Tuning a minibinder against a CopY family transcriptional regulator

The surface this binder covers is a largely helical stretch toward the C-terminal end of a CopY family transcriptional regulator. Methionine, leucine, isoleucine and valine side chains lie along it, interspersed with serines and charged residues.

Target sequence: MTTTDPTPLEDTTPTEASHEHHHGYISDKSRYLARLKRIEGQARGLHRMVDEEQYCIDILTQVSAMKSALDGVAMGLLEDHLQHCVVDAARAGGEEAEEKLKEASAAISRLVRS

The 87-residue starting binder: SARRERKARRLARIIEKFPPPDARVVLVENLKEPPPHREILRALLRKIPAKEFPELVEIARKLSEEKGVDFSLFLEVAGEVYAEKQQ

This is the structural model for those sequences.
Amino acid sequence: MTTTDPTPLEDTTPTEASHEHHHGYISDKSRYLARLKRIEGQARGLHRMVDEEQYCIDILTQVSAMKSALDGVAMGLLEDHLQHCVVDAARAGGEEAEEKLKEASAAISRLVRS
Amino acid sequence: SARRERKARRLARIIEKFPPPDARVVLVENLKEPPPHREILRALLRKIPAKEFPELVEIARKLSEEKGVDFSLFLEVAGEVYAEKQQ
């Protein structure tokens, strides 16, 4: 079970539906961009903490928080990628399906190492 | 650490939802120091046939000798999963 943060923090918001089939695609991108915008803020905060020569342990705590935020983005991207691999494999079938699933294995292995 | 725990649990759920077809390869490639988290090891081992576990243990033993890696966590989890598969 994974909690999504739907906070929109950008100038651009998802546009009102116009009878196109892009709503889900646009919404997913928007959520990732919002998360990354928060991480940008965390990085700016860290810069300020160092500039102000704040206590090292407090800075390390914020570094840990930023790493956690990046983990969330990475896992979401992996899960989205794997979902697409499964859909593509179902459509392709046979040898092509096996190739897509091997791609998924490589992606998982990469995250295990990180 | 709490961060490492949350990451590991989420990745384990992903592995269970999207089992890699080459779970054995993924496991062996990652028998390293530091070892994968207990939950990741468990998720991968559950996707590997029990009959292959003796060979995996031998691979881990050889890697321990060659690279000085402590595989006690792997052996513990492998034993737990093996017993689970016998049920």
């Amino acid at each position: 079970m994974t909690t999504t943060d739907p906070t929109p923090l950008e100038d651009t918001t998802p546009t009102e539906a116009s009878h196109e089939h892009h709503h889900g695609y646009i919404s997913d991108k928007s959520r990732y961009l919002a998360r990354l915008k928060r991480i940008e803020g965390q990085a700016r905060g860290l810069h300020r903490m160092v500039d102000e020569e704040q206590y090292c342990i407090d800075i390390l705590t914020q570094v840990s928080a930023m790493k956690s935020a990046l983990d969330g983005v990475a896992m979401g991207l992996l899960e989205d990628h794997l979902q697409h691999c499964v859909v593509d494999a179902a459509r392709a079938g046979g040898e092509e399906a096996e190739e897509k699933l091997k791609e998924a294995s490589a992606a998982i292995s990469r995250l295990v190492r990180s | 650490s709490a961060r490492r725990e949350r990451k590991a649990r989420r990745l384990a759920r992903i592995i269970e939802k999207f089992p890699p077809p080459d779970a054995r390869v993924v496991l062996v490639e990652n028998l390293k120091e530091p070892p994968p988290h207990r939950e990741i090891l468990r998720a991968l081992l559950r996707k590997i046939p029990a009959k292959e576990f003796p060979e995996l243990v031998e691979i881990a033993r050889k890697l321990s000798e060659e690279k000085g890696v402590d595989f006690s966590l792997f052996l513990e989890v492998a034993g737990e999963v093996y017993a689970e598969k016998q049920q």

Every structure and outcome here is computed, and none is measured in a lab. All mutations are in the binder, and each mutant is compared with the working design, the best so far.

1. Q: How would binding shift if the binder took on p.Arg10Leu + p.Asn30Tyr? A: It is predicted to weaken. The pair removes Arg10's salt bridge to target Glu79 and Asn30's hydrogen bond to target Ser109. No reliable pose emerges, and neither mutation can be blamed alone.

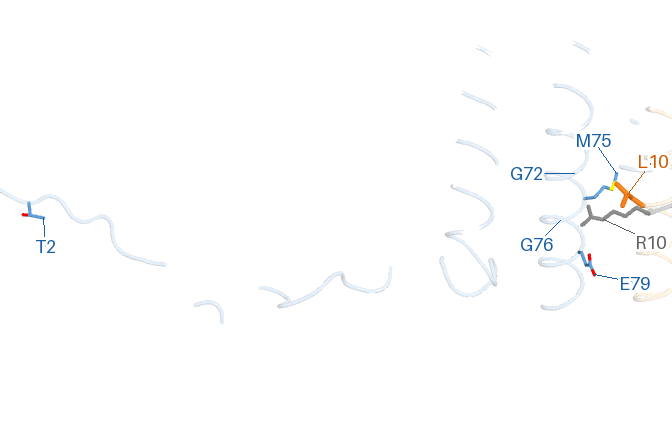
Mutation p.Arg10Leu near target Met75 and Glu79, with the old side chain gray, the new one orange and target residues blue. Throughout, dashed lines are the polar contacts of just the one model drawn; the text goes by what most predictions agree on, which may be fewer bonds.

2. Q: Suppose p.Ile14Asn + p.Phe18Leu were introduced. What would happen? A: Binding would likely weaken sharply. Ile14 rests against target Met75, Leu78 and Glu79, and Phe18 against target Leu82, Gln83 and Val86. Polar asparagine may suit that greasy patch poorly, but the mutations come together and the pose is uncertain.

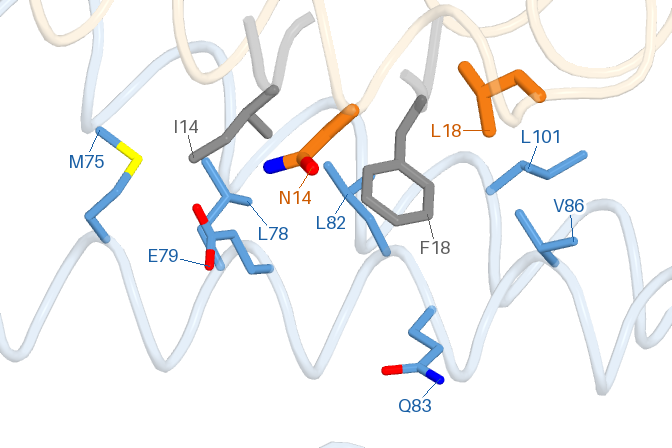
Mutations p.Ile14Asn + p.Phe18Leu near target Met75, Leu78 and Leu82.

3. Q: Weaker or stronger: the binder with p.Arg10Gln + p.Asn30Gln? A: Stronger, by prediction, and this becomes the working design. Gln10 keeps target Met75 but gives up the salt bridge. Gln30 leaves target Val112, keeps the Ser109 hydrogen bond and adds bonds to Ser105's side chain and backbone. The pose also shifts: the binder's first helix leaves target Ser68 and gains contacts at Leu111, Val112 and Ser114. Glutamine's longer reach at position 30 may help, but credit belongs to the pair.

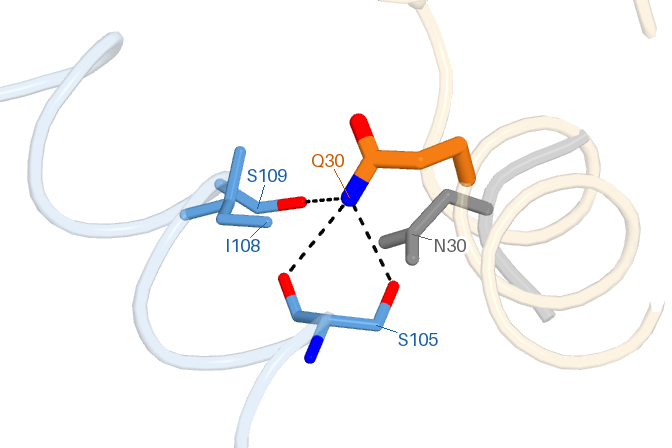
Mutation p.Asn30Gln near target Ser105 and Ser109, with the old binder laid onto the new pose.

4. Q: Is there any binding benefit from p.Leu11Lys? A: None, it is a large predicted liability. Leu11 nestles among target Met75, Leu78 and Leu111. The mutant cannot be placed with confidence, plausibly because burying a charge there is costly.

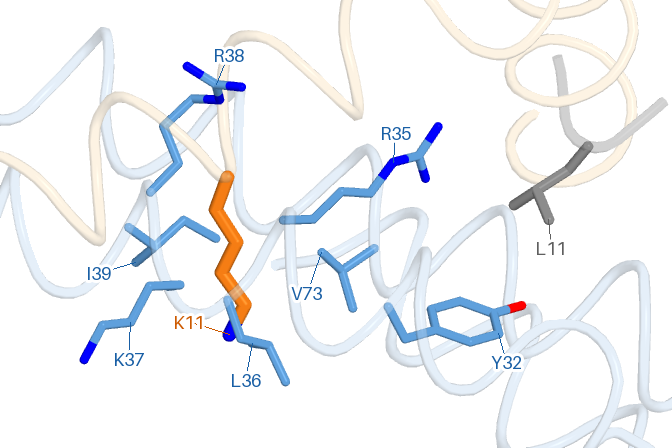
Mutation p.Leu11Lys laid onto the earlier pose, with target residues including Tyr32, Arg35 and Val73.

5. Q: Would p.Arg3Tyr hurt the binder's grip? A: Yes, modelled binding weakens greatly, leaving no dependable pose. Despite the like charge of target Lys67 nearby, Arg3 forms a salt bridge with target Asp71 and a hydrogen bond to the Ser114 backbone. Tyrosine cannot replace that charge pairing.

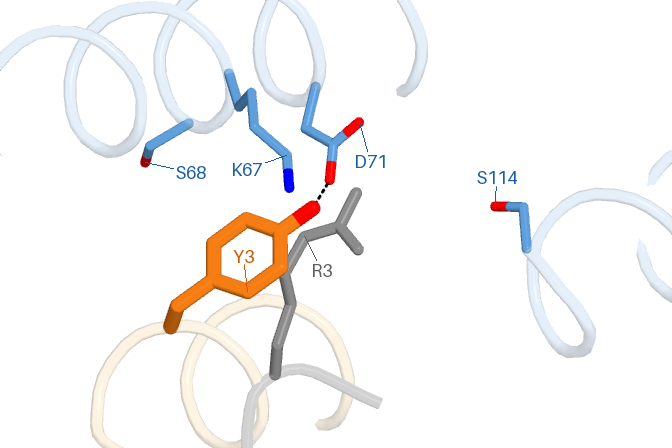
Mutation p.Arg3Tyr near target Lys67, Asp71 and Ser114.

6. Q: Does binding rise after p.Gln10Trp? A: No, it is predicted to fall steeply. Gln10 lies against target Met75 from the binder's first helix. Tryptophan may be too bulky here, though the mutant's placement is too uncertain to show a clash.

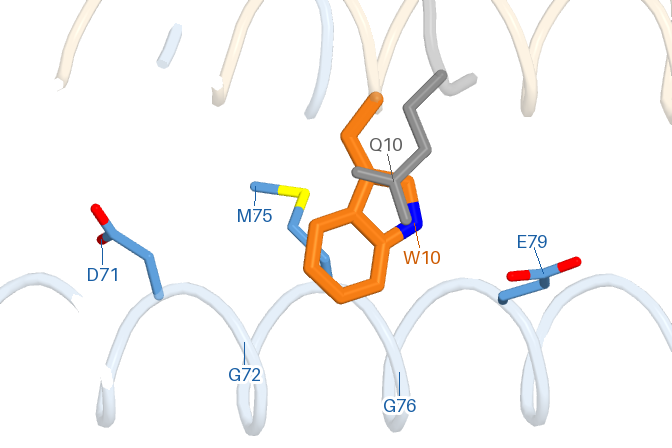
Mutation p.Gln10Trp near target Gly72, Met75 and Gly76.

7. Q: How would binding shift with p.Val26Ile? A: It is expected to weaken severely. Val26, in the binder's second helix, touches target Leu101 and Ser105. Isoleucine adds only one carbon, yet no convincing pose remains, which suggests a tight fit.

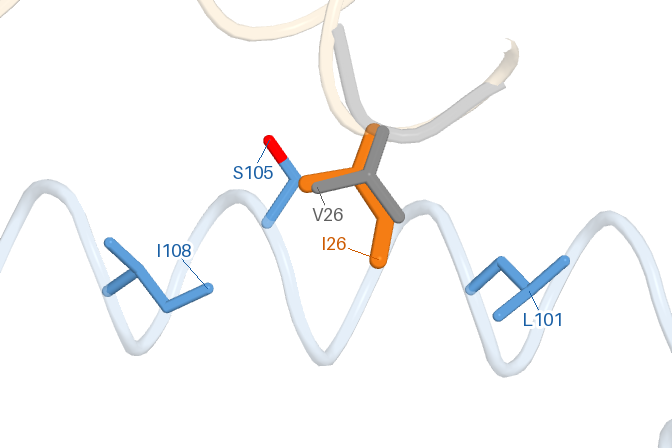
Mutation p.Val26Ile laid onto the earlier pose, near target Leu101, Ser105 and Ile108.

8. Q: Suppose p.Phe18Ser were introduced. What would happen? A: Predicted binding improves, and the mutation is carried forward. In this binder loop, Phe18 leans on target Glu79, Leu82 and Gln83, whereas serine touches only Glu79 and hydrogen-bonds to it. Binder Arg3 and Val25 also gain packing against target Lys67 and Glu98, respectively. A smaller residue may let the binder settle better.

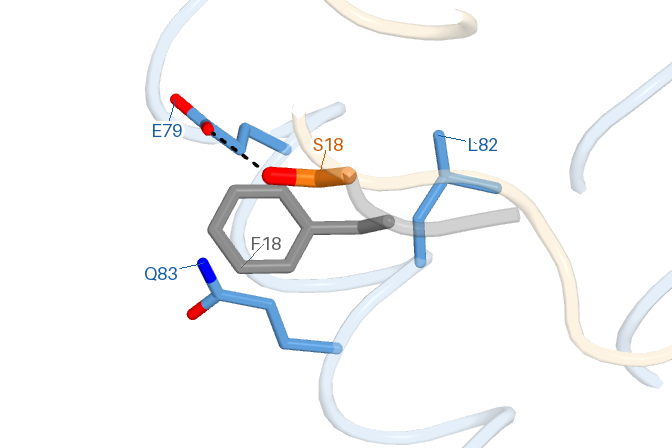
Mutation p.Phe18Ser near target Glu79, Leu82 and Gln83.

9. Q: Weaker or stronger: the binder with p.Arg4Phe? A: Weaker, as modelled. Both side chains reach target Val112 from the first helix, and binder Leu11 now touches it too. These contacts do not explain the decline.

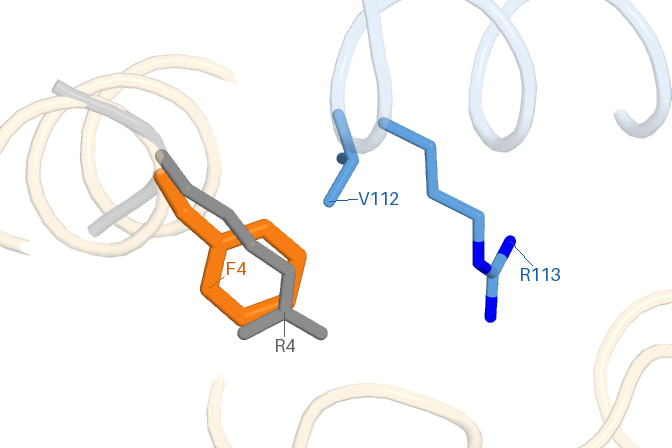
Mutation p.Arg4Phe near target Val112 and Arg113.

10. Q: Any binding benefit from p.Glu52Asp? A: No benefit and no harm are predicted, so the working design stays. Neither acid makes lasting contact with the target from this spot in the binder's fourth helix.

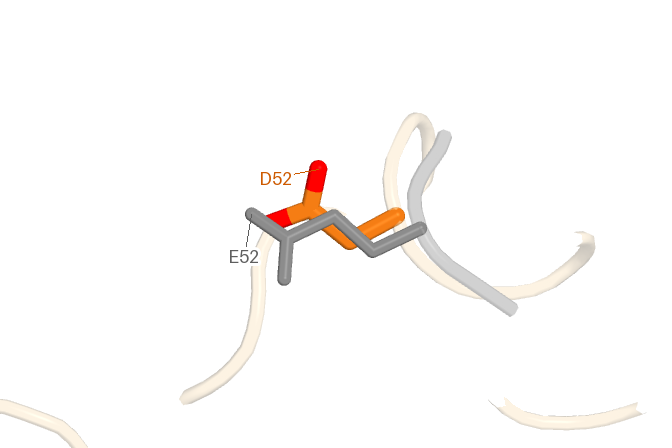
Mutation p.Glu52Asp, with no target residue close enough to draw.

11. Q: Would p.Glu33Asp hurt the binder's grip? A: No, computed binding holds about steady. Loop residue Glu33 only grazes target Ser109 and Arg113, while aspartate gains a salt bridge and a backbone hydrogen bond with Arg113. Competition from water may offset these gains, and the mutation is not kept.

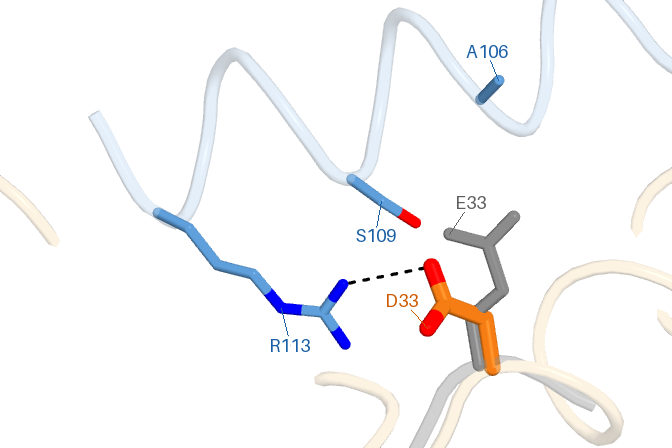
Mutation p.Glu33Asp near target Ser109 and Arg113.

12. Q: Does binding rise after p.Pro21Ala? A: No, it is predicted to stay roughly flat, and the working design is unchanged. Loop residue Pro21 meets target Cys85, Val86, Ala89 and Leu101. Alanine retains only Val86, so the other contacts seem to add little here.

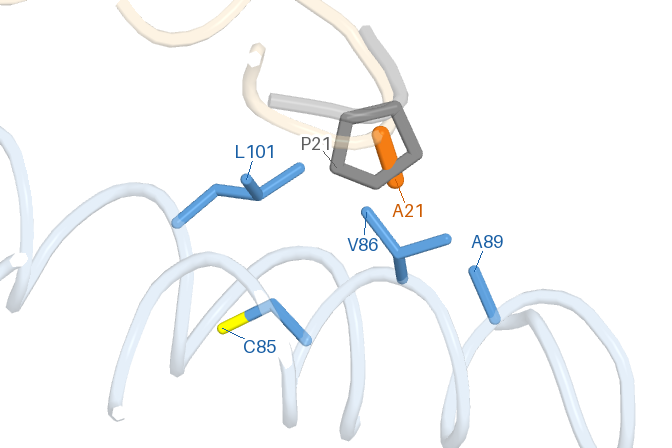
Mutation p.Pro21Ala near target Cys85, Val86, Ala89 and Leu101.

13. Q: How would binding shift if the binder took on p.Arg3Ala + p.Ser18Lys? A: It would likely weaken greatly. Ala3 loses arginine's hold on target Lys67, Asp71 and Ser114, while Lys18 gains a salt bridge to target Glu79 and a hydrogen bond to Gln83. Mutant 5 makes the missing arginine the likelier cause, though lysine is not tested alone.

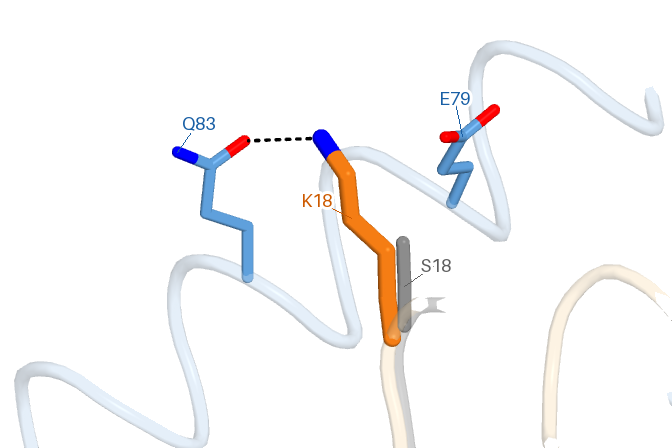
Mutation p.Ser18Lys near target Glu79 and Gln83.

14. Q: Suppose the binder carried p.Pro21Ile. What would happen? A: Binding is expected to improve, making this the working design. Of proline's partners, isoleucine keeps only target Leu101. Binder Pro19 gains target Val86, and binder Ser18 loses its hydrogen bond to target Glu79. A branched, nonpolar side chain may seat the loop better.

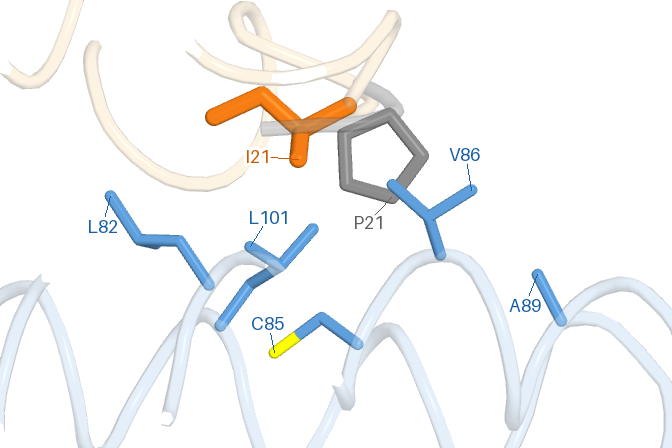
Mutation p.Pro21Ile near target Leu82, Val86 and Leu101.

15. Q: Weaker or stronger: the binder with p.Gln30Phe? A: Far weaker in the prediction, with no trustworthy pose. Gln30 hydrogen-bonds to target Ser105 and Ser109. Phenylalanine's ring cannot make those bonds, which probably contributes to the loss.

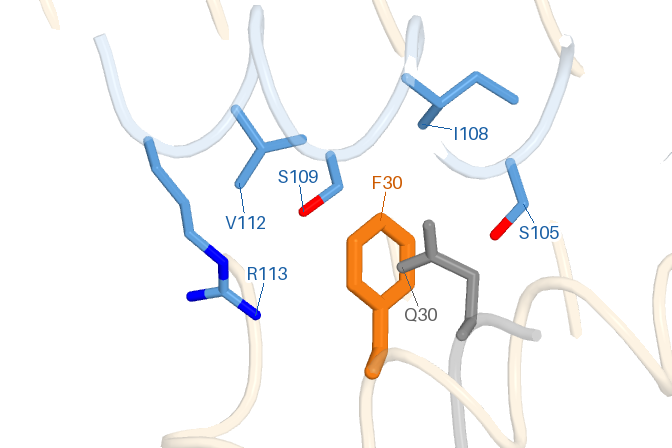
Mutation p.Gln30Phe near target Ser105 and Ser109.

16. Q: Any binding benefit from p.Pro19Asp? A: None, it is a predicted liability. Pro19 sits against target Gln83 and Val86, and aspartate keeps only Val86. It may loosen the binder's loop while placing a charge beside a nonpolar side chain.

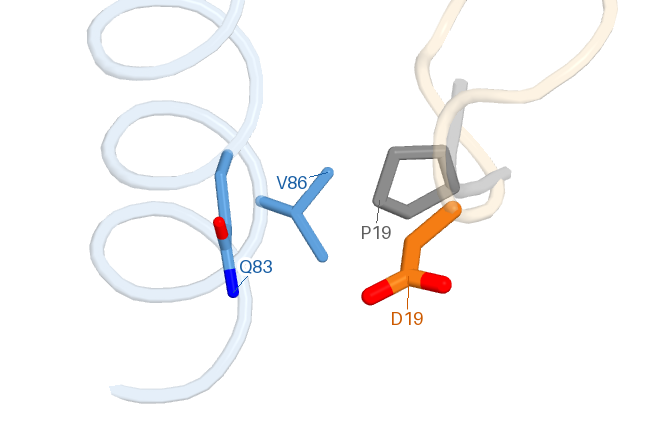
Mutation p.Pro19Asp near target Gln83 and Val86.

17. Q: Would p.Lys7His + p.Ile14Phe hurt the binder's grip? A: Yes, predicted binding drops sharply. Lys7 lies along target Asp71 and Met75 and hydrogen-bonds to Ser114 and the Leu111 backbone. Binder Ile14 touches target Met75 and Glu79. Rings may fit this helix face badly, but the pose is unresolved and the two effects cannot be separated.

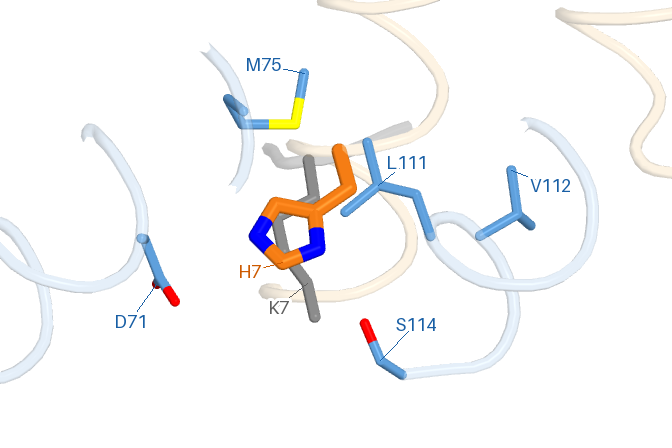
Mutation p.Lys7His near target Asp71, Met75, Leu111 and Ser114.

18. Q: Does binding rise after p.Gln10Thr? A: No, modelled binding stays about level, so glutamine remains. Both residues contact target Met75, suggesting that a modest polar side chain is enough here.

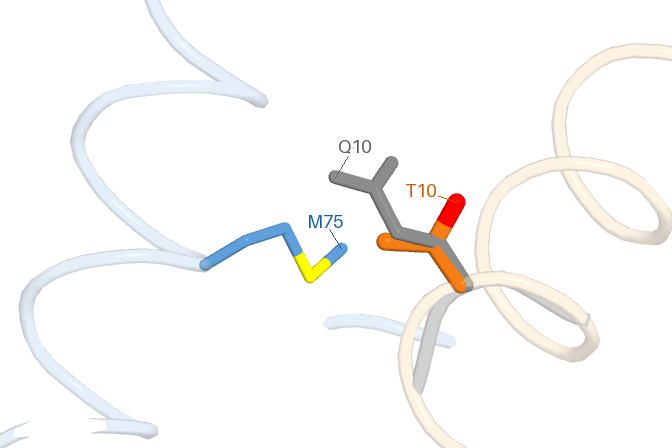
Mutation p.Gln10Thr beside target Met75.

19. Q: How would binding shift with p.Ile21Val + p.Asp22Trp? A: It is predicted to strengthen, and both mutations are kept. Binder position 21 moves from target Leu101 to Val87 and Ala90. Asp22, in the binder's second helix, only brushes target Leu101, whereas tryptophan covers target Leu82, Val86 and Val87 and hydrogen-bonds to the Leu82 backbone. Packing rearranges elsewhere too, with binder Leu11 trading target Leu111 for Leu78. Burying more nonpolar surface may explain the gain, though neither mutation is isolated.

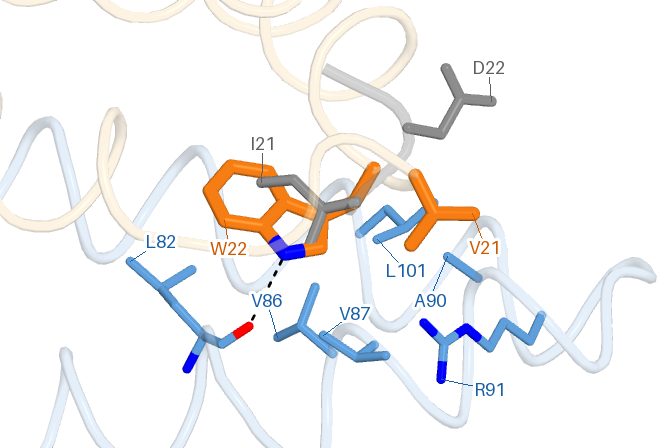
Mutations p.Ile21Val + p.Asp22Trp near target Leu82, Val86, Val87 and Ala90.

Mutant 19 is the best design overall, with a confidently modelled interface and far better predicted binding than the start. It carries p.Arg10Gln + p.Phe18Ser + p.Pro21Val + p.Asp22Trp + p.Asn30Gln.

Final sequence: SARRERKARQLARIIEKSPPVWARVVLVEQLKEPPPHREILRALLRKIPAKEFPELVEIARKLSEEKGVDFSLFLEVAGEVYAEKQQ

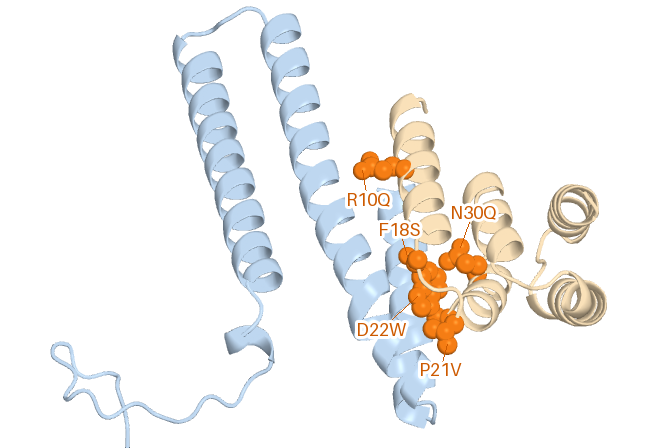
The final complex, with the target pale blue, the binder pale orange and side chains that differ from the start as orange spheres.

So what does this target want? On the binder's first helix, the predictions favor arginine at position 3 for target Asp71 and Ser114, arginine over phenylalanine at 4, a modest polar residue at 10, and leucine at 11 against target Met75 and Leu78. Binder Lys7 and Ile14 look worth keeping, though they change only in paired mutants.

Further along the binder, the predictions favor a small serine at 18, proline at 19 and a branched nonpolar residue at 21, best as valine together with Trp22 over target Leu82, Val86, Val87 and Ala90. The second helix does best with valine at 26 and glutamine at 30 to hydrogen-bond with target Ser105 and Ser109.

The binder changes to avoid, by these predictions, are lysine at 11, aspartate at 19, aromatic rings at 3, 4, 10 or 30, and extra bulk at 26. A new salt bridge at the edge of the interface does not guarantee a better design.